# Fitting a nanobody to the β-sheet face of an HMA domain

An exposed β-sheet poses an awkward chemical problem: apolar side chains lie beside charged and polar ones, and a binder must cover the former without stripping the latter of water and leaving them unpaired. The target here was an HMA domain-containing protein from a Thermotogota bacterium. Nothing below rests on binding measurements, as every structure and outcome was predicted.

The target sequence, possibly a single domain of the protein, was: MMNRLHILQFSQQLEESQAREIESLLEKLEGVIQAGVDADAGTLEVEYDDAVVSKFQIADFLKSHGYSVRV

The starting nanobody (VHH) was: QVQLVESGGGLVQAGGSLRLSCAASGSIADINLMGWYRQAPGKQRELVAAINIGDDLLYADSVKGRFTISRDNAKNTVYLQMNSLKPGDTAVYYCNLAQFVNGETEKYWGQGTQVTVSS

Predicted structure:
Amino acid sequence: MMNRLHILQFSQQLEESQAREIESLLEKLEGVIQAGVDADAGTLEVEYDDAVVSKFQIADFLKSHGYSVRV
Amino acid sequence: QVQLVESGGGLVQAGGSLRLSCAASGSIADINLMGWYRQAPGKQRELVAAINIGDDLLYADSVKGRFTISRDNAKNTVYLQMNSLKPGDTAVYYCNLAQFVNGETEKYWGQGTQVTVSS
């Protein structure tokens, strides 16, 4: 198992309320250790245990909640 | 603390090339992410490219195929090769390092280097 830090780019700019919602959703996703969203840049920096969750699963999780990202 | 030193910006004609470098020093964690953002006057800062220790890459759509990010982990240095430059690439380019320390993501920024592309 190995922790990774990676960045994902949202397809649109976010409101601050959306950024806080995304962080809250990700805190509940197994394998995600820490997430920070920059609403102005539309970026997510996420640290995760890649033995539990992949960056692609994180992207799919966000998509299911209405947030499209590139990984 | 982490210090970032950028170099390589300048003035170039459209179609030209520049290579940016950014050397990181200080208390750098084994798990870190380095990259480049840019900001043009009157616009929001945007991510250009990022690379982690494991060579996972992300590029902005506007630069794919033209820009290449790479890193030398032994030197904690990231490079941005910018080819086929366009006037729309004119911006201040900032180096960034993000790392996880004691349950927090730390972010550090360079001073910025101006890239100006003339038509």

Numbering is sequential along each chain and follows no antibody scheme. In the starting model, the binder's CDR1 lay over target Asn3 and Leu5 to Ile7, its CDR2 stretched from target Arg4 to Arg70 and Val71, and its CDR3 met target Gln34, Glu45 and Glu47. Each trial mutated the best binder so far, called the baseline.

## Trial 1: D56V+L58G+Y59W

D56V+L58G+Y59W, all in CDR2, was inferior to the starting design by the score. Binder Asp56 had formed salt bridges with target Arg4 and Lys55, while binder Leu58 had rested against target Ile7, Leu8, Arg70 and Val71. The backbone of binder Tyr59 had hydrogen-bonded to that same arginine. None of the replacements held a steady contact, so lost charge pairing and lost packing were both plausible causes.

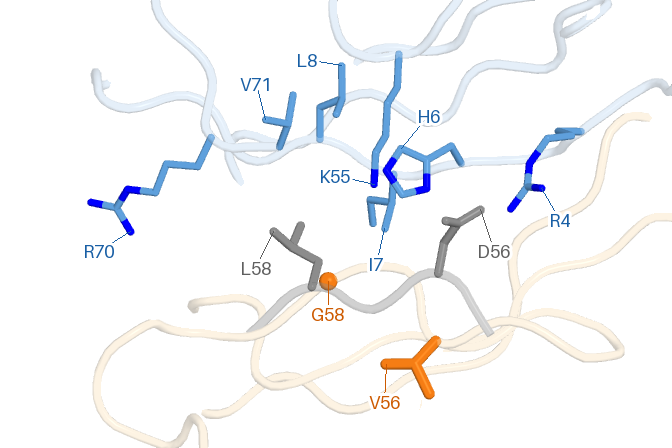
L58G and D56V near target Arg4, Ile7, Lys55 and Arg70, with old side chains gray, new ones orange and target residues blue. Only one of the repeated predictions is pictured each time, with dashes for its possible hydrogen bonds; a bond that most other predictions lack is treated as absent in the text.

## Trial 2: A50V+L58V+F100Y

The combination A50V+L58V+F100Y was expected to hurt. The binder shifted, and its residue 50 grazed target Thr43 instead of Ile7. Binder Val58 touched target Ile7 and Gln9 but no longer reached Arg70 or Val71, and Tyr100 in CDR3 left target Gln34 and Glu47 for Gly36. CDR1 also lost its packing on target Leu5. No single mutation could be blamed.

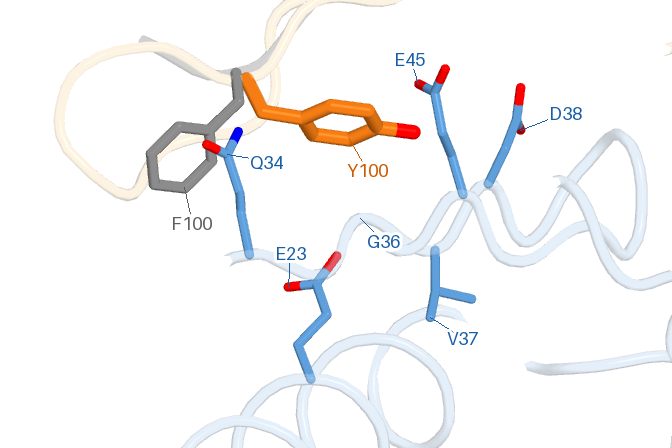
F100Y near target Gln34, Gly36 and Glu45, with the old binder laid onto the new pose.

## Trial 3: N52K

N52K was far inferior by the score. In CDR2, Asn52 had hydrogen-bonded to the backbone of target Leu5, and with lysine no reliable complex was predicted. A short, neutral amide probably suited this approach to the main chain better than a long, charged side chain.

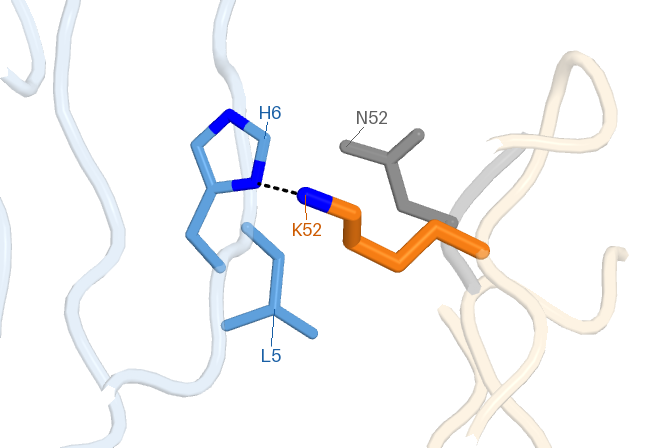
N52K beside target Leu5 and His6.

## Trial 4: D56E+Y59S+G103Y

By the score, D56E+Y59S+G103Y was inferior to the baseline. Tyr103 in CDR3 kept glycine's backbone hydrogen bond to target Gln34 and added contacts with target Glu27, Val32 and Ile33. The pose moved, however: binder Glu56 met target His6 in place of the earlier salt bridges, binder Ser59 lacked the bond to target Arg70, and binder Ile31 left target Asn3 and Leu5. The new contacts apparently did not repay these losses.

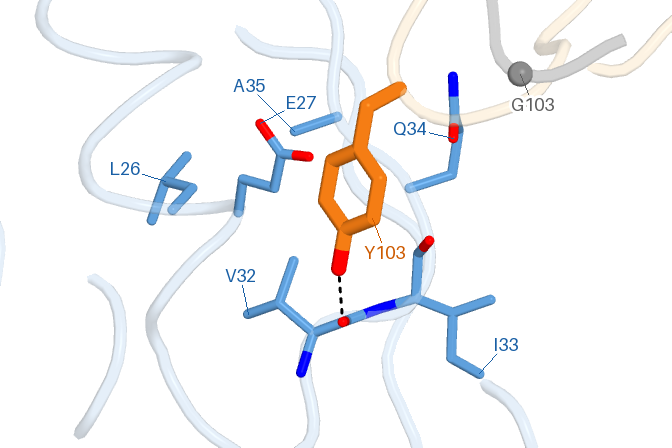
G103Y near target Glu27, Val32, Ile33 and Gln34, with the old binder superimposed on the new pose.

## Trial 5: L58E+E104I+K107F

L58E+E104I+K107F was expected to hurt severely. The binder could not be placed with confidence, leaving only the old contacts as evidence. Its Glu58 put a charge where leucine had covered target Ile7, and its Phe107 could not replace lysine's salt bridge to target Glu45. Either seemed a likelier cause than the loss of binder Glu104, which had only brushed target Gln34.

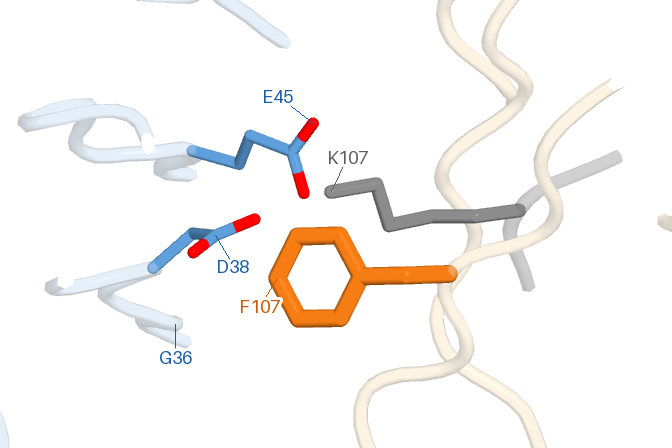
K107F with target Gly36, Asp38 and Glu45.

## Trial 6: A50P

The A50P variant was markedly inferior by the score. Ala50 in CDR2 had scarcely met target Ile7, so contacts did not explain why no dependable pose emerged. Proline, which lacks an amide hydrogen and restricts the backbone, may have distorted the binder's own strand.

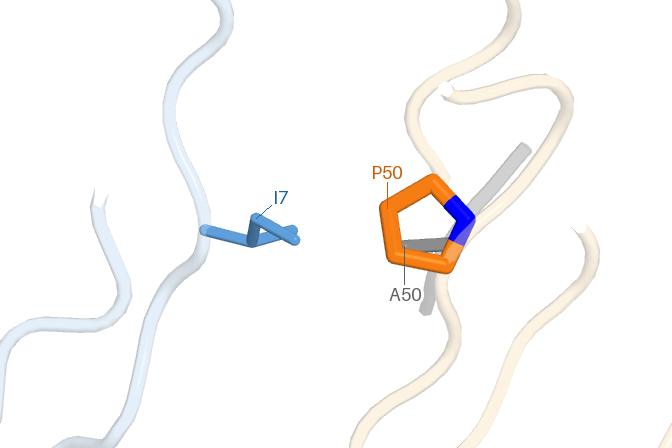
A50P next to target Ile7.

## Trial 7: F100Y

On its own, F100Y was expected to hurt. The CDR3 ring still lay against target Gln34 and Glu47 and now also reached Ile33, while binder Gly103 lost its backbone bond to target Gln34. The added hydroxyl may have been poorly accommodated, although the contacts gave no clear explanation.

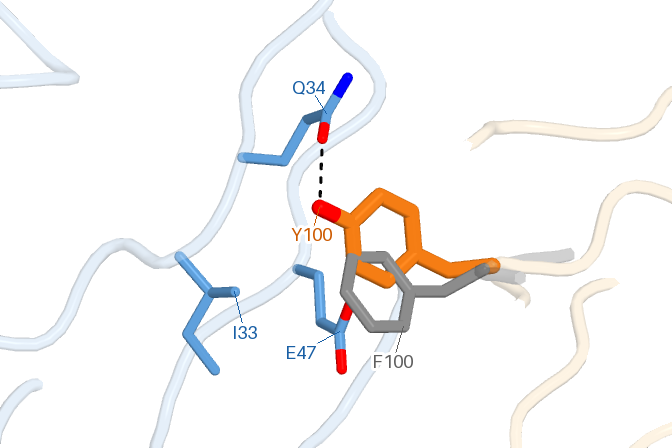
F100Y among target Ile33, Gln34 and Glu47.

## Trial 8: N32Y

N32Y left the design far inferior by the score. Asn32 in CDR1 had made only glancing contact with target Leu5, yet the mutant yielded no trustworthy pose. The bulky ring perhaps crowded the interface or reshaped the loop.

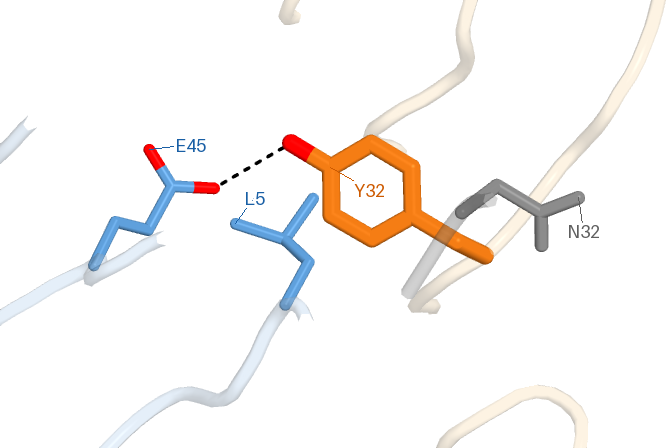
N32Y near target Leu5 and Glu45.

## Trial 9: L33H

The neighbouring mutation L33H was expected to hurt greatly. Binder Leu33 had covered target Leu5, His6 and Ile7, and with histidine the binding mode became uncertain. A polar imidazole was presumably a poor partner for this largely aliphatic patch. The starting design remained the baseline.

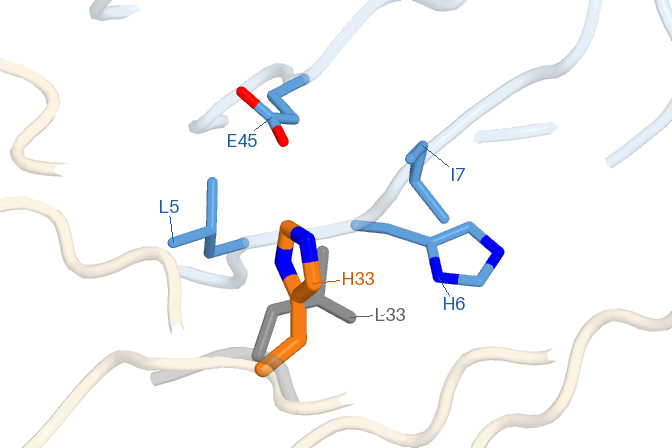
L33H near target Leu5, His6 and Ile7, with the variant laid onto the earlier design's pose.

## Trial 10: I31L

I31L was superior by the score and became the baseline. Leu31 in CDR1 retained isoleucine's contacts with target Asn3 and Leu5 and extended them to Arg4 and Glu47. Moving the branch point outward probably let the same apolar volume reach further across the sheet. The gain came despite the loss of the backbone bond between binder Gly103 and target Gln34.

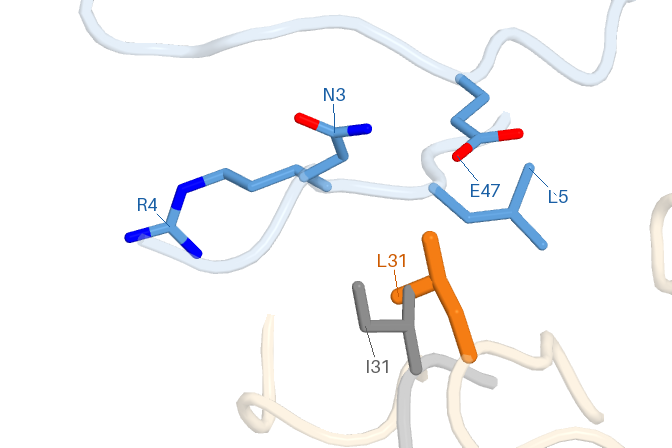
I31L with target Asn3, Arg4, Leu5 and Glu47.

## Trial 11: L31I+L57A+L58F

L31I+L57A+L58F was expected to help, and all three mutations were carried forward, including the return to isoleucine. Where binder Leu58 had touched target Ile7, Leu8 and Val71, Phe58 spanned Ile7, Gln9, Arg70 and Val71. A broad ring can lie against both aliphatic groups and the methylenes of long polar side chains, which may have explained the gain, though this trial did not isolate it. Binder Ala57 stayed peripheral, and binder Asp56 exchanged target Arg4 for Lys55 as its salt-bridge partner.

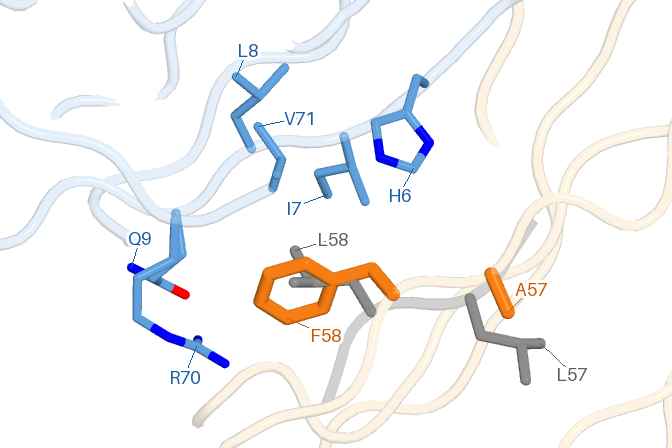
L58F and L57A near target His6, Ile7, Gln9, Arg70 and Val71.

## Trial 12: T105L

With T105L the design was superior by the score, and the mutation was kept. Thr105 in CDR3 had only skimmed target Gly36, whereas leucine settled against both Gly36 and Glu45. Glycine leaves an open space on a sheet, and the longer apolar side chain plausibly filled it. Binder Phe100 meanwhile gave up its own contact with that glycine.

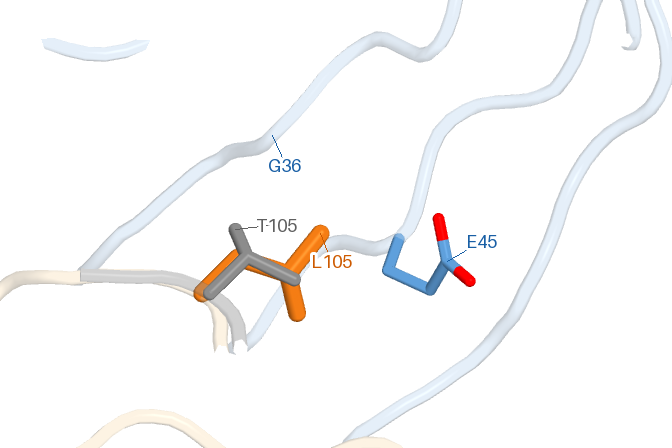
T105L beside target Gly36 and Glu45.

## Trial 13: I31V+D56Q

The pair I31V+D56Q was expected to hurt. The shorter binder Val31 lost hold of target Asn3 and Leu5, and the neutral binder Gln56 could not form the salt bridge to target Lys55. Binder Phe58 also drew away from target Gln9, Arg70 and Val71. Either mutation could have been responsible.

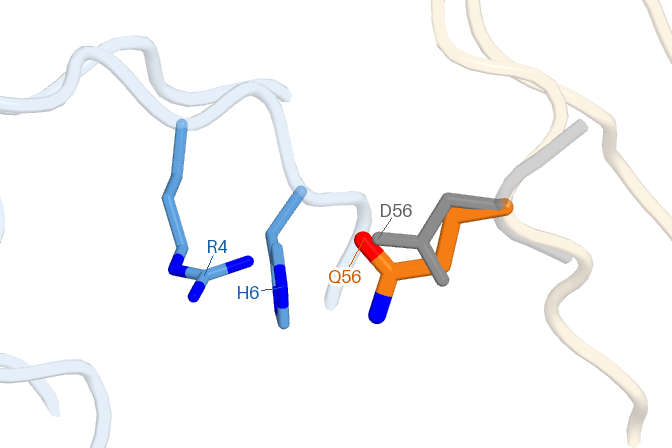
D56Q near target Arg4 and His6, with the old binder overlaid on the new pose.

## Trial 14: L33I

L33I was roughly level with the baseline by the score and was not adopted. Binder Ile33 covered target Leu5 and Ile7 as leucine had, and also met His6. Set beside the histidine result, this suggested that aliphatic character mattered more here than branching.

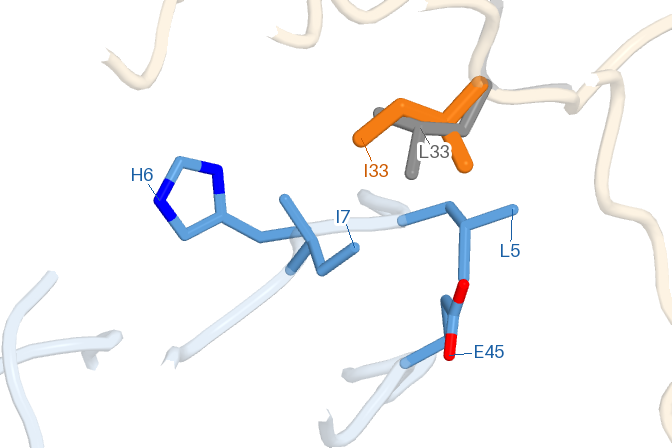
L33I with target Leu5, His6, Ile7 and Glu45.

## Trial 15: I31M+G103R

I31M+G103R was expected to help, and both mutations entered the baseline. Binder Met31 kept the contacts with target Asn3 and Leu5 and reached Glu47, as leucine had done. Binder Arg103 merely grazed target Gln34, without the backbone bond that glycine had made in the preceding baseline. Elsewhere in CDR3, Phe100 regained target Gly36, and Lys107 added a hydrogen bond to target Thr43 and packing against Glu45. Longer reach at position 31 was a plausible cause, but the two mutations were not separated.

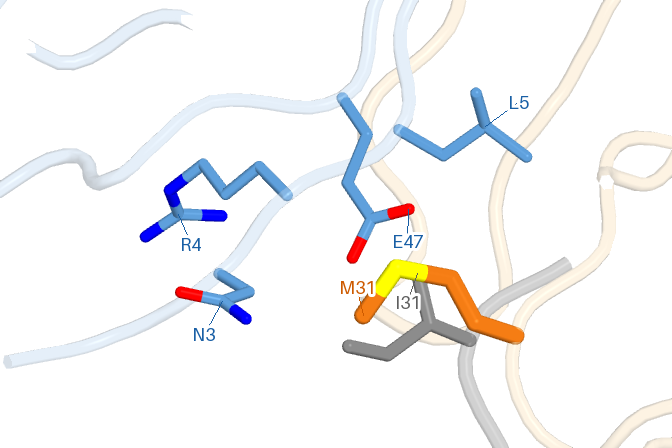
I31M among target Asn3, Arg4, Leu5 and Glu47.

## Trial 16: N32M+R103H+L105H

N32M+R103H+L105H was far inferior by the score. Each new binder residue gained something locally: Met32 rested on target Leu5, His103 restored the backbone bond to target Gln34, and His105 hydrogen-bonded to target Glu45. Yet binder Met31 lost target Asn3 and Leu5, and framework Leu47 lost target Thr43. The added hydrogen bonds seemed not to compensate for the disturbed packing.

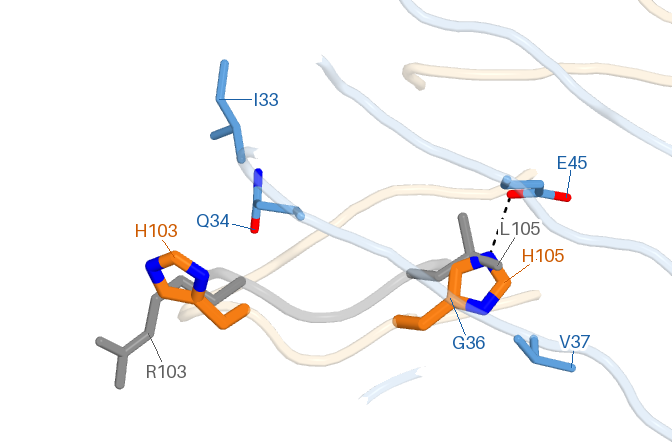
L105H and R103H near target Gln34, Gly36 and Glu45.

## Trial 17: F58L

The reversion F58L was expected to hurt badly. Binder Leu58 held only target Ile7, giving up Gln9, Arg70 and Val71. Binder Met31 and Leu47 lost contacts too, although binder Arg103 gained a salt bridge to target Glu27. This single mutation isolated the value of phenylalanine in this background and suggested that the ring helped to seat the whole binder.

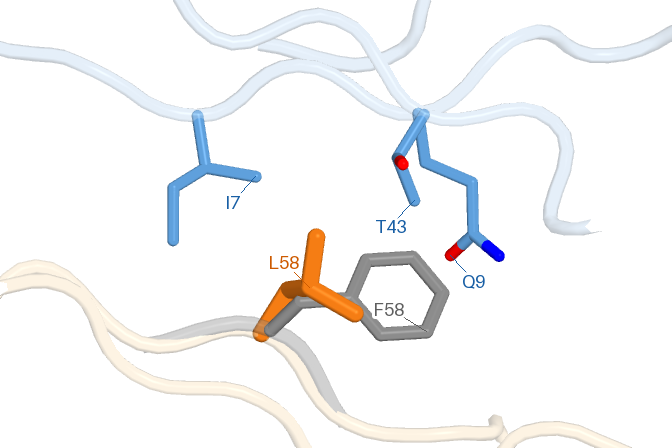
F58L near target Ile7, Gln9 and Thr43, with the old binder laid onto the new pose.

## The resulting design

The best design was that of trial 15, which differed from the start by I31M+L57A+L58F+G103R+T105L. It was far superior to the start by the score, and its interface was predicted with confidence.

Its sequence was: QVQLVESGGGLVQAGGSLRLSCAASGSIADMNLMGWYRQAPGKQRELVAAINIGDDAFYADSVKGRFTISRDNAKNTVYLQMNSLKPGDTAVYYCNLAQFVNRELEKYWGQGTQVTVSS

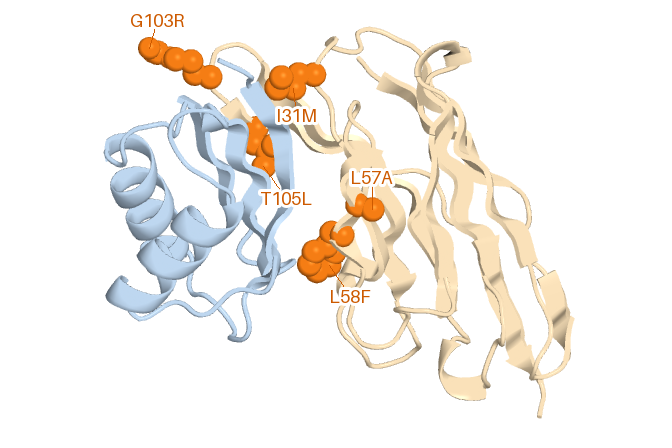
The whole final complex, with the target pale blue, the binder pale orange and the side chains that differ from the start as orange spheres.

## What the target wanted from a binder

The predictions favored broad apolar coverage of the sheet. In CDR1 this meant leucine or isoleucine at position 33, over target Leu5 and Ile7, and a side chain at 31 able to reach from target Asn3 and Leu5 to Glu47. Leucine did so with benefit on its own, and methionine as part of a pair. In CDR2, phenylalanine was preferred at 58, where it linked target Ile7 and Gln9 with Arg70 and Val71. In CDR3, Phe100 and Leu105 covered the area around target Gly36 and Glu45, while binder Ala98 and framework Leu47 added further packing.

Polar contacts accompanied this core. Binder Asn52 bonded to the backbone of target Leu5, binder Asp61 paired with target Arg70, and binder Lys107 paired with target Asp38 and Glu45, although only Asn52 was tested alone.

The predictions argued against tyrosine at binder positions 32 and 100, histidine at 33, proline at 50, lysine at 52 and a return to leucine at 58. Shortening residue 31 or replacing Asp56 or Lys107 was disfavored too, on the weaker evidence of combined mutations. New contacts generally brought no predicted benefit when binder residue 31 or 58 lost its packing in exchange.